Mutating a nanobody against dihydrodiol dehydrogenase

The target is dihydrodiol dehydrogenase from Actinomycetes, possibly just one domain of it: MKPVGEPITVANEFTEVVVQRVDTRNGSRLLITAPRTGQSISLDALEVEALTWQNPRTLAAMVGNSRAPLLPDEPEGRDDGLA

The starting nanobody, numbered sequentially along the chain: QVQLQESGGGLVQAGGSLRLSCAASGISIEDATAAWYRQTPGKQRERIAIINPVGLTWYVDSVKGRFTISRDDAKNTMYLQMNSLIPEDTAVYYCNLKAETPDGISSFWGRGTQVTVSS

Here is the predicted structure of the unmutated complex.
Amino acid sequence: MKPVGEPITVANEFTEVVVQRVDTRNGSRLLITAPRTGQSISLDALEVEALTWQNPRTLAAMVGNSRAPLLPDEPEGRDDGLA
Amino acid sequence: QVQLQESGGGLVQAGGSLRLSCAASGISIEDATAAWYRQTPGKQRERIAIINPVGLTWYVDSVKGRFTISRDDAKNTMYLQMNSLIPEDTAVYYCNLKAETPDGISSFWGRGTQVTVSS
């Protein structure tokens, strides 16, 4: 993936995220990096559009469970962050 | 099967330098976020440096200016250059790779390499 333009930082007193447009062979994506947790994800246009359909309750559920996806990972591959 | 293998650890005098390497096999690091963690006995593992897929980096304050994380996607390897080492840097250092799979983000860990800084 190739970066396009300057990264954008969105932050408050609790956390920071850096958003960067990237180009791939299959189109533009948003790369979102959370430095404090070491998490990143790249979202395509459909995934970003899906956020515009969410409501405050859906987003609050995601924030309240921010260390795990709403649909859990496969059981045999789970990493809980302990050695 | 994914493996991460750290190397380059050892004993060094205060003020010295070490370069840690983390070679990945069974997965490409190209589109993944990579990190270095360290752990001392009796404490939680601390994430000290992160590099994202496009090369942006972040560091905890205690290592900023002394440590540099880098990646070489062609060699499928990430690095930690450690300069101006102090005894407080003594720890087991782990590399970590967070990569997308069809089922979500998977986290992969190396076995760790000991770094000991003598005064």
């Amino acid at each position: 993936m190739k970066p396009v333009g300057e990264p954008i930082t969105v932050a408050n007193e609790f956390t920071e995220v850096v958003v960067q447009r990237v180009d791939t062979r299959n189109g533009s994506r948003l790369l979102i990096t959370a430095p404090r947790t070491g998490q990143s994800i790249s979202l395509d246009a459909l995934e970003v559009e899906a956020l515009t359909w969410q409501n405050p309750r859906t987003l609050a559920a995601m924030v309240g469970n921010s260390r795990a996806p709403l649909l859990p990972d496969e059981p045999e591959g789970r990493d809980d962050g302990l050695a | 099967q994914v493996q991460l293998q750290e190397s380059g650890g050892g004993l060094v005098q205060a003020g010295g330098s070490l370069r840690l390497s983390c070679a990945a096999s069974g997965i490409s690091i190209e589109d993944a976020t990579a990190a270095w963690y360290r752990q001392t006995p009796g404490k939680q593992r601390e994430r000290i440096a992160i590099i994202n897929p496009v090369g942006l980096t972040w560091y905890v304050d205690s290592v900023k200016g002394r440590f540099t994380i880098s990646r070489d996607d062609a060699k499928n390897t990430m690095y930690l250059q450690m300069n101006s080492l102090i005894p407080e840097d003594t720890a087991v250092y782990y590399c970590n790779l967070k990569a997308e799979t069809p089922d979500g983000i998977s986290s992969f860990w190396g076995r760790g390499t000991q770094v000991t800084v003598s005064s």

All structures and binding outcomes here are computational predictions, and none has been measured.

The first step puts asparagine in place of Leu56 in CDR2, and threonine in place of Lys98 and valine in place of Glu100 in CDR3. The predicted effect is strongly negative. Leu56 lay against target Pro7, Lys98 against Gly38 and Gln39, and Glu100 grazed Ser42. The variant has no reliable pose, so no single mutation can be blamed. The starting design remains the template.

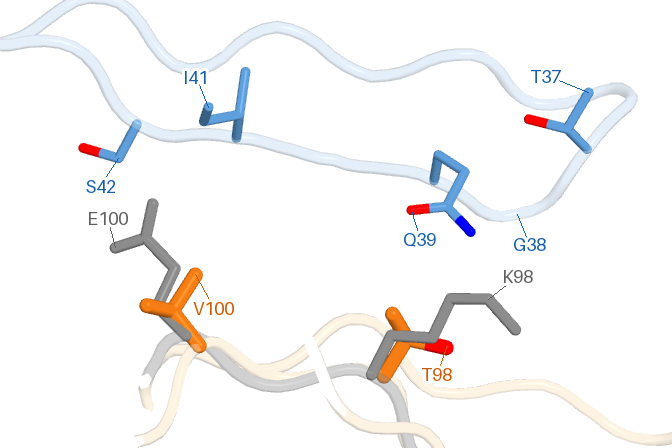
Threonine in place of Lys98 and valine in place of Glu100 near target Gln39 and Ser42, with old side chains gray, new ones orange and target residues blue. These views use one predicted model apiece and draw its polar contacts as dashes; the description keeps to bonds found in a majority of the models.

Next comes lysine in place of Pro53 in CDR2, with a strongly negative predicted effect. Proline sat against target Met1 and Leu31, and without it the complex cannot be modelled with confidence. A long, charged side chain probably suits that greasy patch poorly.

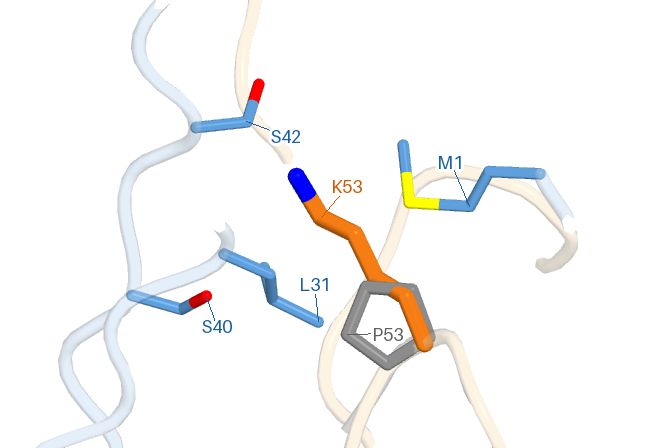
Lysine in place of Pro53, with target Met1 and Leu31.

With glutamine in place of Glu100 and histidine in place of Thr101, the predicted effect is positive. Gln100 hydrogen bonds to target Ser42, backbone included, plausibly because an amide can donate hydrogen bonds where a carboxylate cannot. Position 101 has no lasting contact either way, and the binder's Lys98 and Arg47 lose some of theirs. This pair enters the template.

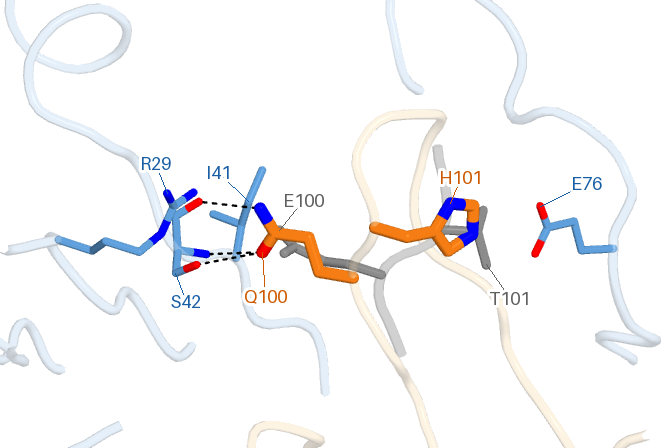
Glutamine in place of Glu100 and histidine in place of Thr101, with target Ser42 and Glu76.

Step four combines tyrosine in place of Trp58 in CDR2, asparagine in place of Gln100 and threonine in place of His101. The predicted effect is heavily negative, leaving no trustworthy pose. Trp58 covered target Val18, Thr33 and Pro35, and Gln100 reached Ser42. Smaller side chains may fall short at either site.

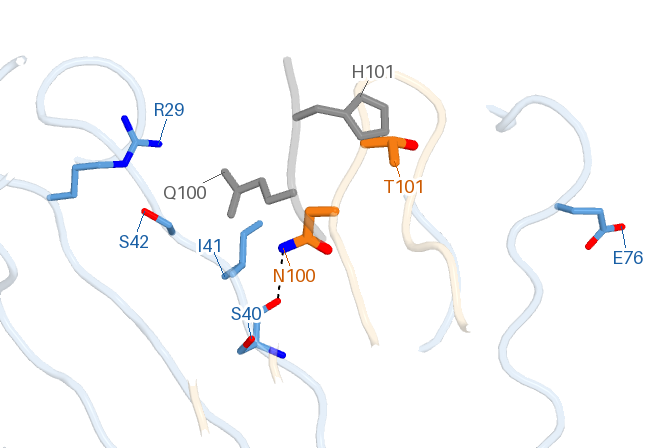
Asparagine in place of Gln100 and threonine in place of His101, with target Ser42 and Glu76.

Glutamate in place of Asn52 in CDR2 has a strongly negative predicted effect. Asparagine hydrogen bonded to target Thr33, while the variant finds no dependable placement. The site may need a small, neutral partner.

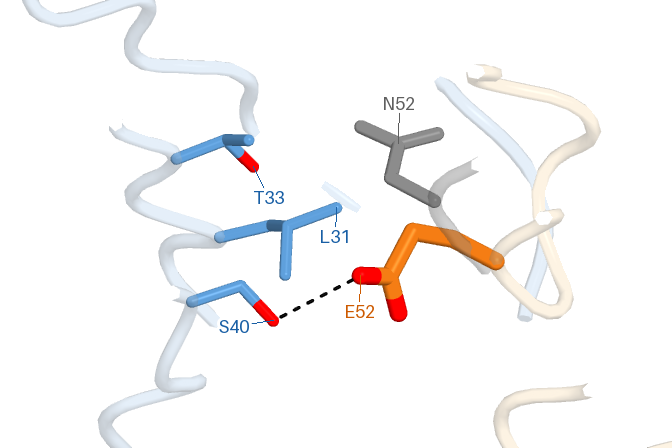
Glutamate in place of Asn52, with target Leu31, Thr33 and Ser40.

Now take serine in place of Gly55, glutamine in place of Leu56 and, in CDR3, phenylalanine in place of Ile105. Together their predicted effect is positive. Gln56 trades nonpolar contact with target Pro7 for a hydrogen bond to Gln20. Phe105 rests against target Ile41, where isoleucine only brushed Ser40 and Asp73. Position 55 stays out of steady contact. Credit cannot be divided here, and all three join the template.

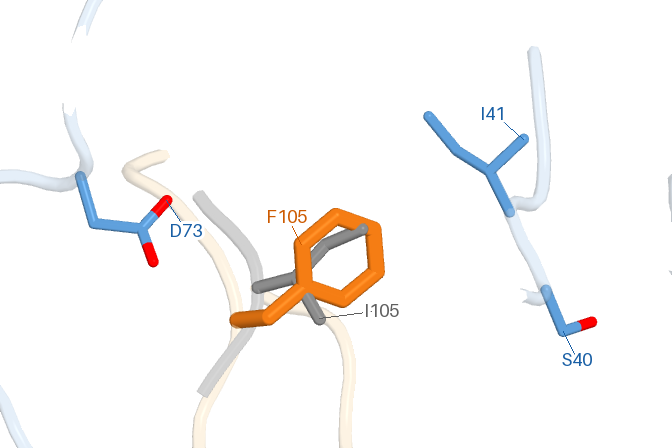
Phenylalanine in place of Ile105, with target Ser40, Ile41 and Asp73.

Step seven brings tryptophan in place of Pro53, leucine in place of Pro102 and tyrosine in place of Phe105. The predicted effect is sharply negative, and no convincing complex emerges. Pro102 had no steady contact, so crowding at target Met1 and Leu31 or a hydroxyl near Ile41 are likelier suspects, though losing either proline could reshape a loop.

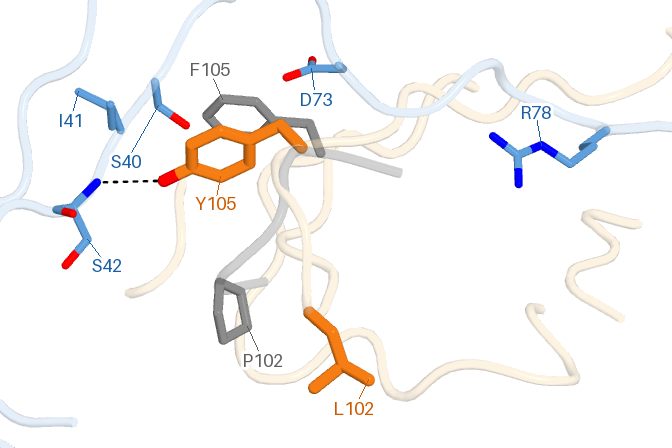
Tyrosine in place of Phe105 and leucine in place of Pro102, with target Ile41, Asp73 and Arg78.

For tryptophan in place of Asn52 with aspartate in place of Pro102, the predicted effect is strongly negative. Again the partner of target Thr33 is replaced and the pose becomes uncertain. That fits a need for a small amide, although the CDR3 mutation may contribute.

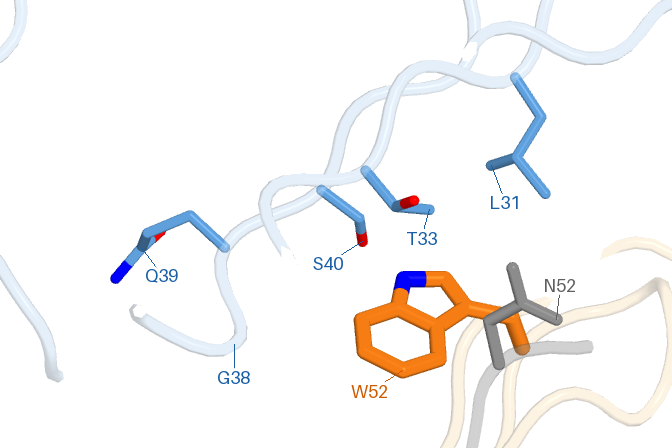
Tryptophan in place of Asn52, with target Leu31, Thr33 and Ser40.

Valine in place of Gln56 and glutamate in place of His101 give a negative predicted effect. Valine cannot keep the hydrogen bond to target Gln20, and glutamate loses histidine's faint contact with target Arg78. Either loss could matter.

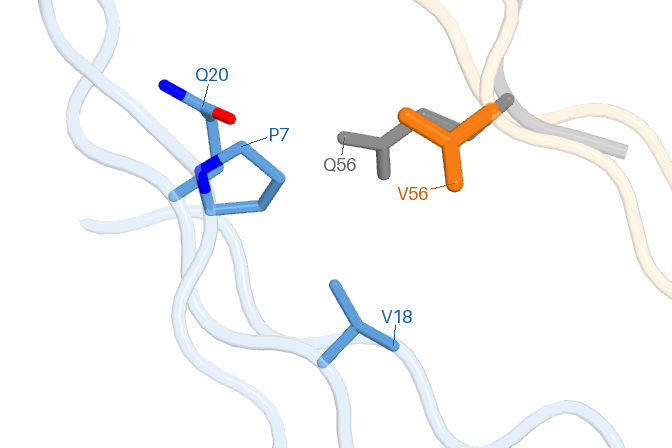
Valine in place of Gln56, with target Pro7, Val18 and Gln20.

Step ten is tryptophan in place of Phe105 alone, and the predicted effect is negative. The larger ring leaves target Ile41 and only skims Gln39 and Asp73, while the binder's Asp31 loses its hydrogen bond to the backbone of target Met1. Phenylalanine seems the better fit.

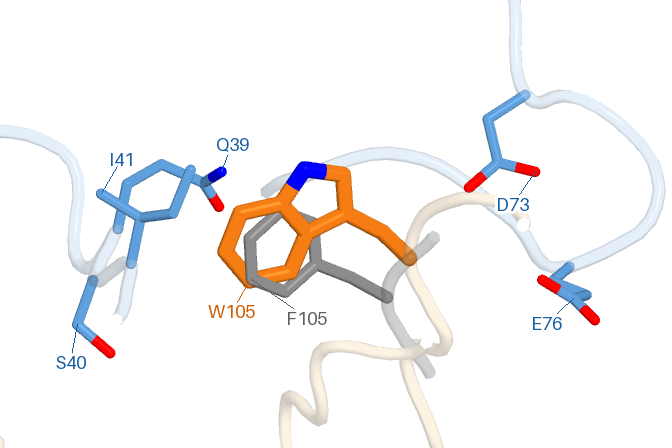
Tryptophan in place of Phe105, with target Gln39, Ile41 and Asp73.

Threonine in place of His101 carries a negative predicted effect. Histidine only grazed target Arg78, and threonine has no steady contact, yet the pose shifts. The binder's Gln100 loses its hold on target Ser42, and Asp31 its hydrogen bond to Met1, despite gains elsewhere. His101 may therefore help position CDR3.

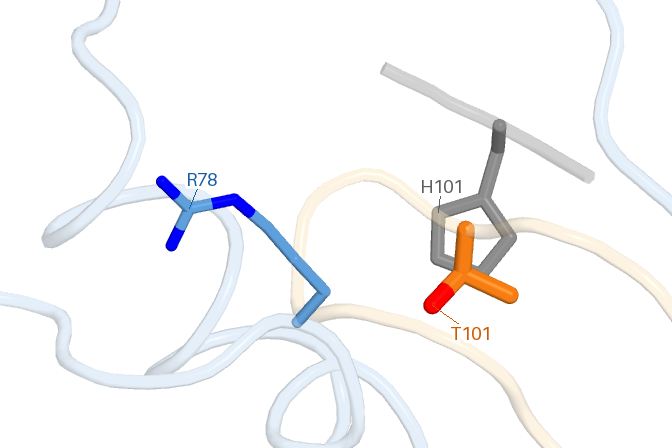
Threonine in place of His101, with target Arg78.

With glutamate in place of Asp31 in CDR1 and glutamine in place of Gly104 in CDR3, the predicted effect is about neutral. Glu31 still touches target Met1 but drops the backbone hydrogen bond, and position 104 swaps a glancing contact with target Asp73 for one with Glu74. The template stays.

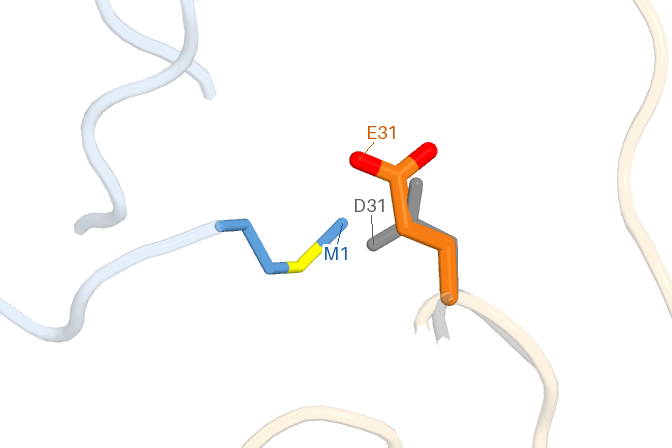
Glutamate in place of Asp31, with target Met1.

Pair glutamate in place of Asp31 with aspartate in place of Gly104, and the predicted effect is strongly negative. Asp104 makes no lasting contact, and Gln100 loses its hydrogen bond to the backbone of target Ser42. Only position 104 differs from the previous variant, so repulsion from the target's acidic Asp73 and Glu74 is a reasonable inference.

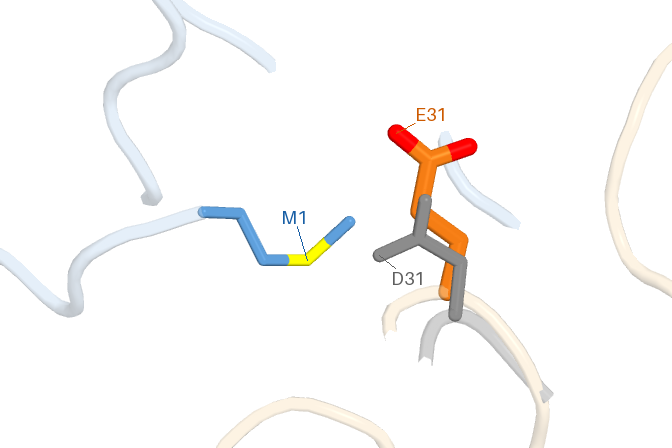
Glutamate in place of Asp31, shown beside target Met1.

Threonine in place of Asp31 with phenylalanine in place of Gly104 has a negative predicted effect. Thr31 touches target Met1 without the hydrogen bond, Phe104 leans on target Asp73, and the pose moves. Several contacts are gained, so contacts alone do not explain this result.

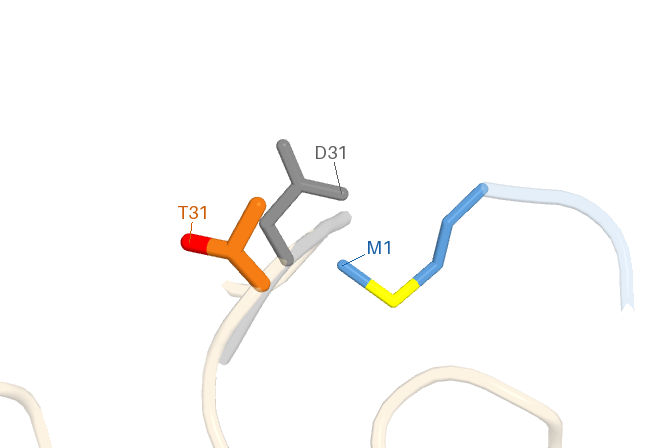
Threonine in place of Asp31, with target Met1.

Step fifteen puts tyrosine in place of Asp103 in CDR3, for a positive predicted effect. Tyrosine keeps the contact with target Glu74 and adds a hydrogen bond between their backbones, while the binder's His101 now meets Glu76. Removing a negative charge probably lets CDR3 settle against this acidic loop. Tyr103 goes into the template.

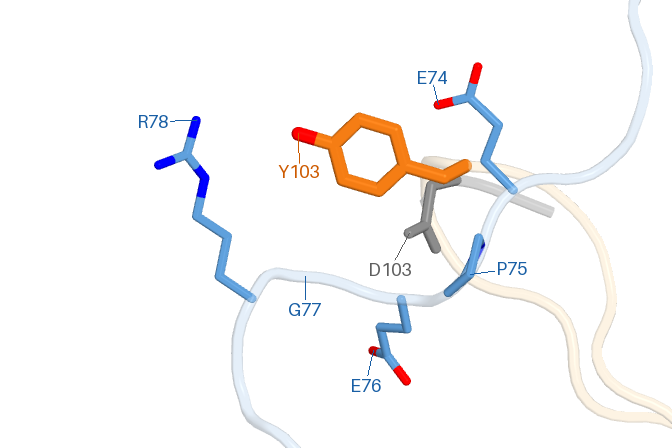
Tyrosine in place of Asp103, with target Glu74, Pro75 and Glu76.

The predicted effect of methionine in place of Trp58 and serine in place of Gln100 is strongly negative. No credible pose remains. Methionine lacks the broad ring that spanned target Val18, Thr33 and Pro35, and serine may be too short to reach Ser42.

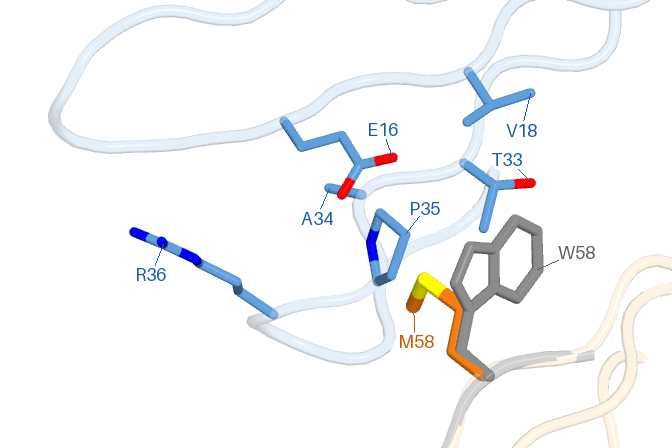
Methionine in place of Trp58, laid onto the template's pose, with target Val18, Thr33 and Pro35.

Methionine in place of Trp58 alongside glycine in place of Phe105 also gives a strongly negative predicted effect, with the binder's position unresolved. Glycine removes the ring lying against target Ser40 and Ile41. Every variant lacking Trp58 loses its pose, which suggests an anchor, though none changes it alone.

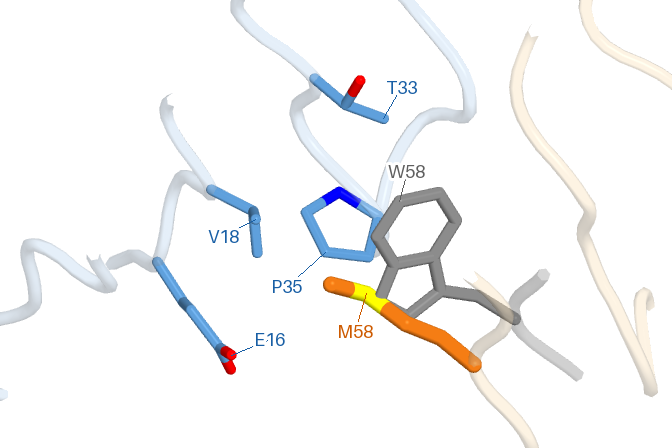
Methionine in place of Trp58, with target Val18, Thr33 and Pro35.

For asparagine in place of Gln100 and glutamate in place of Tyr103, the predicted effect is strongly negative. The pose shifts, Asn100 touches target Ile41 instead of bonding to Ser42, and Glu103 hardly reaches target Glu74. Shorter reach and renewed charge repulsion are both plausible causes.

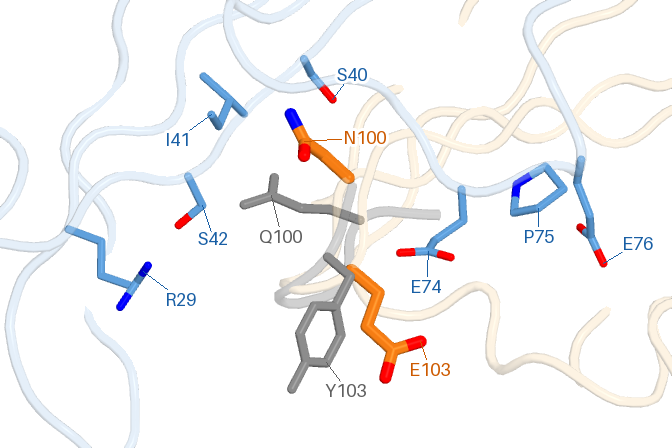
Glutamate in place of Tyr103 and asparagine in place of Gln100, with target Ile41, Ser42 and Glu74.

The best design is the template from step fifteen, carrying Ser55, Gln56, Gln100, His101, Tyr103 and Phe105. It is predicted to bind far better than the start, with moderate confidence in the modelled interface: QVQLQESGGGLVQAGGSLRLSCAASGISIEDATAAWYRQTPGKQRERIAIINPVSQTWYVDSVKGRFTISRDDAKNTMYLQMNSLIPEDTAVYYCNLKAQHPYGFSSFWGRGTQVTVSS

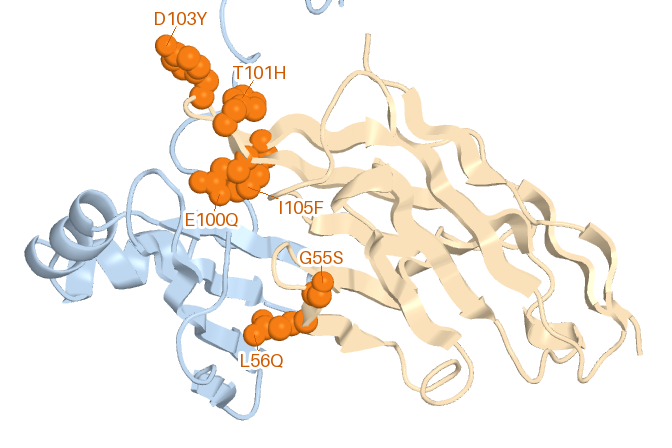
The final complex, with the target pale blue, the binder pale orange and side chains that differ from the start as orange spheres.

In CDR2, the predictions favor a small amide at 52 for target Thr33, proline at 53 and valine at 54 against Met1 and Leu31, glutamine at 56 for Gln20, and tryptophan at 58 across Val18, Thr33 and Pro35. The binder's Asp31, Arg47 and Lys98 add hydrogen bonds to target Met1, the Arg36 and Thr37 backbone, and Gln39, respectively, though Asp31 appears replaceable by glutamate.

In CDR3, they favor a long, neutral amide at 100 for target Ser42, histidine at 101 near Glu76, tyrosine at 103 along Glu74 and phenylalanine at 105 against Ile41. They disfavor charge or bulk at 52 and 53, smaller side chains at 58 and 100, a larger ring at 105, and acidic residues at 103 or 104, which face the target's own acidic loop.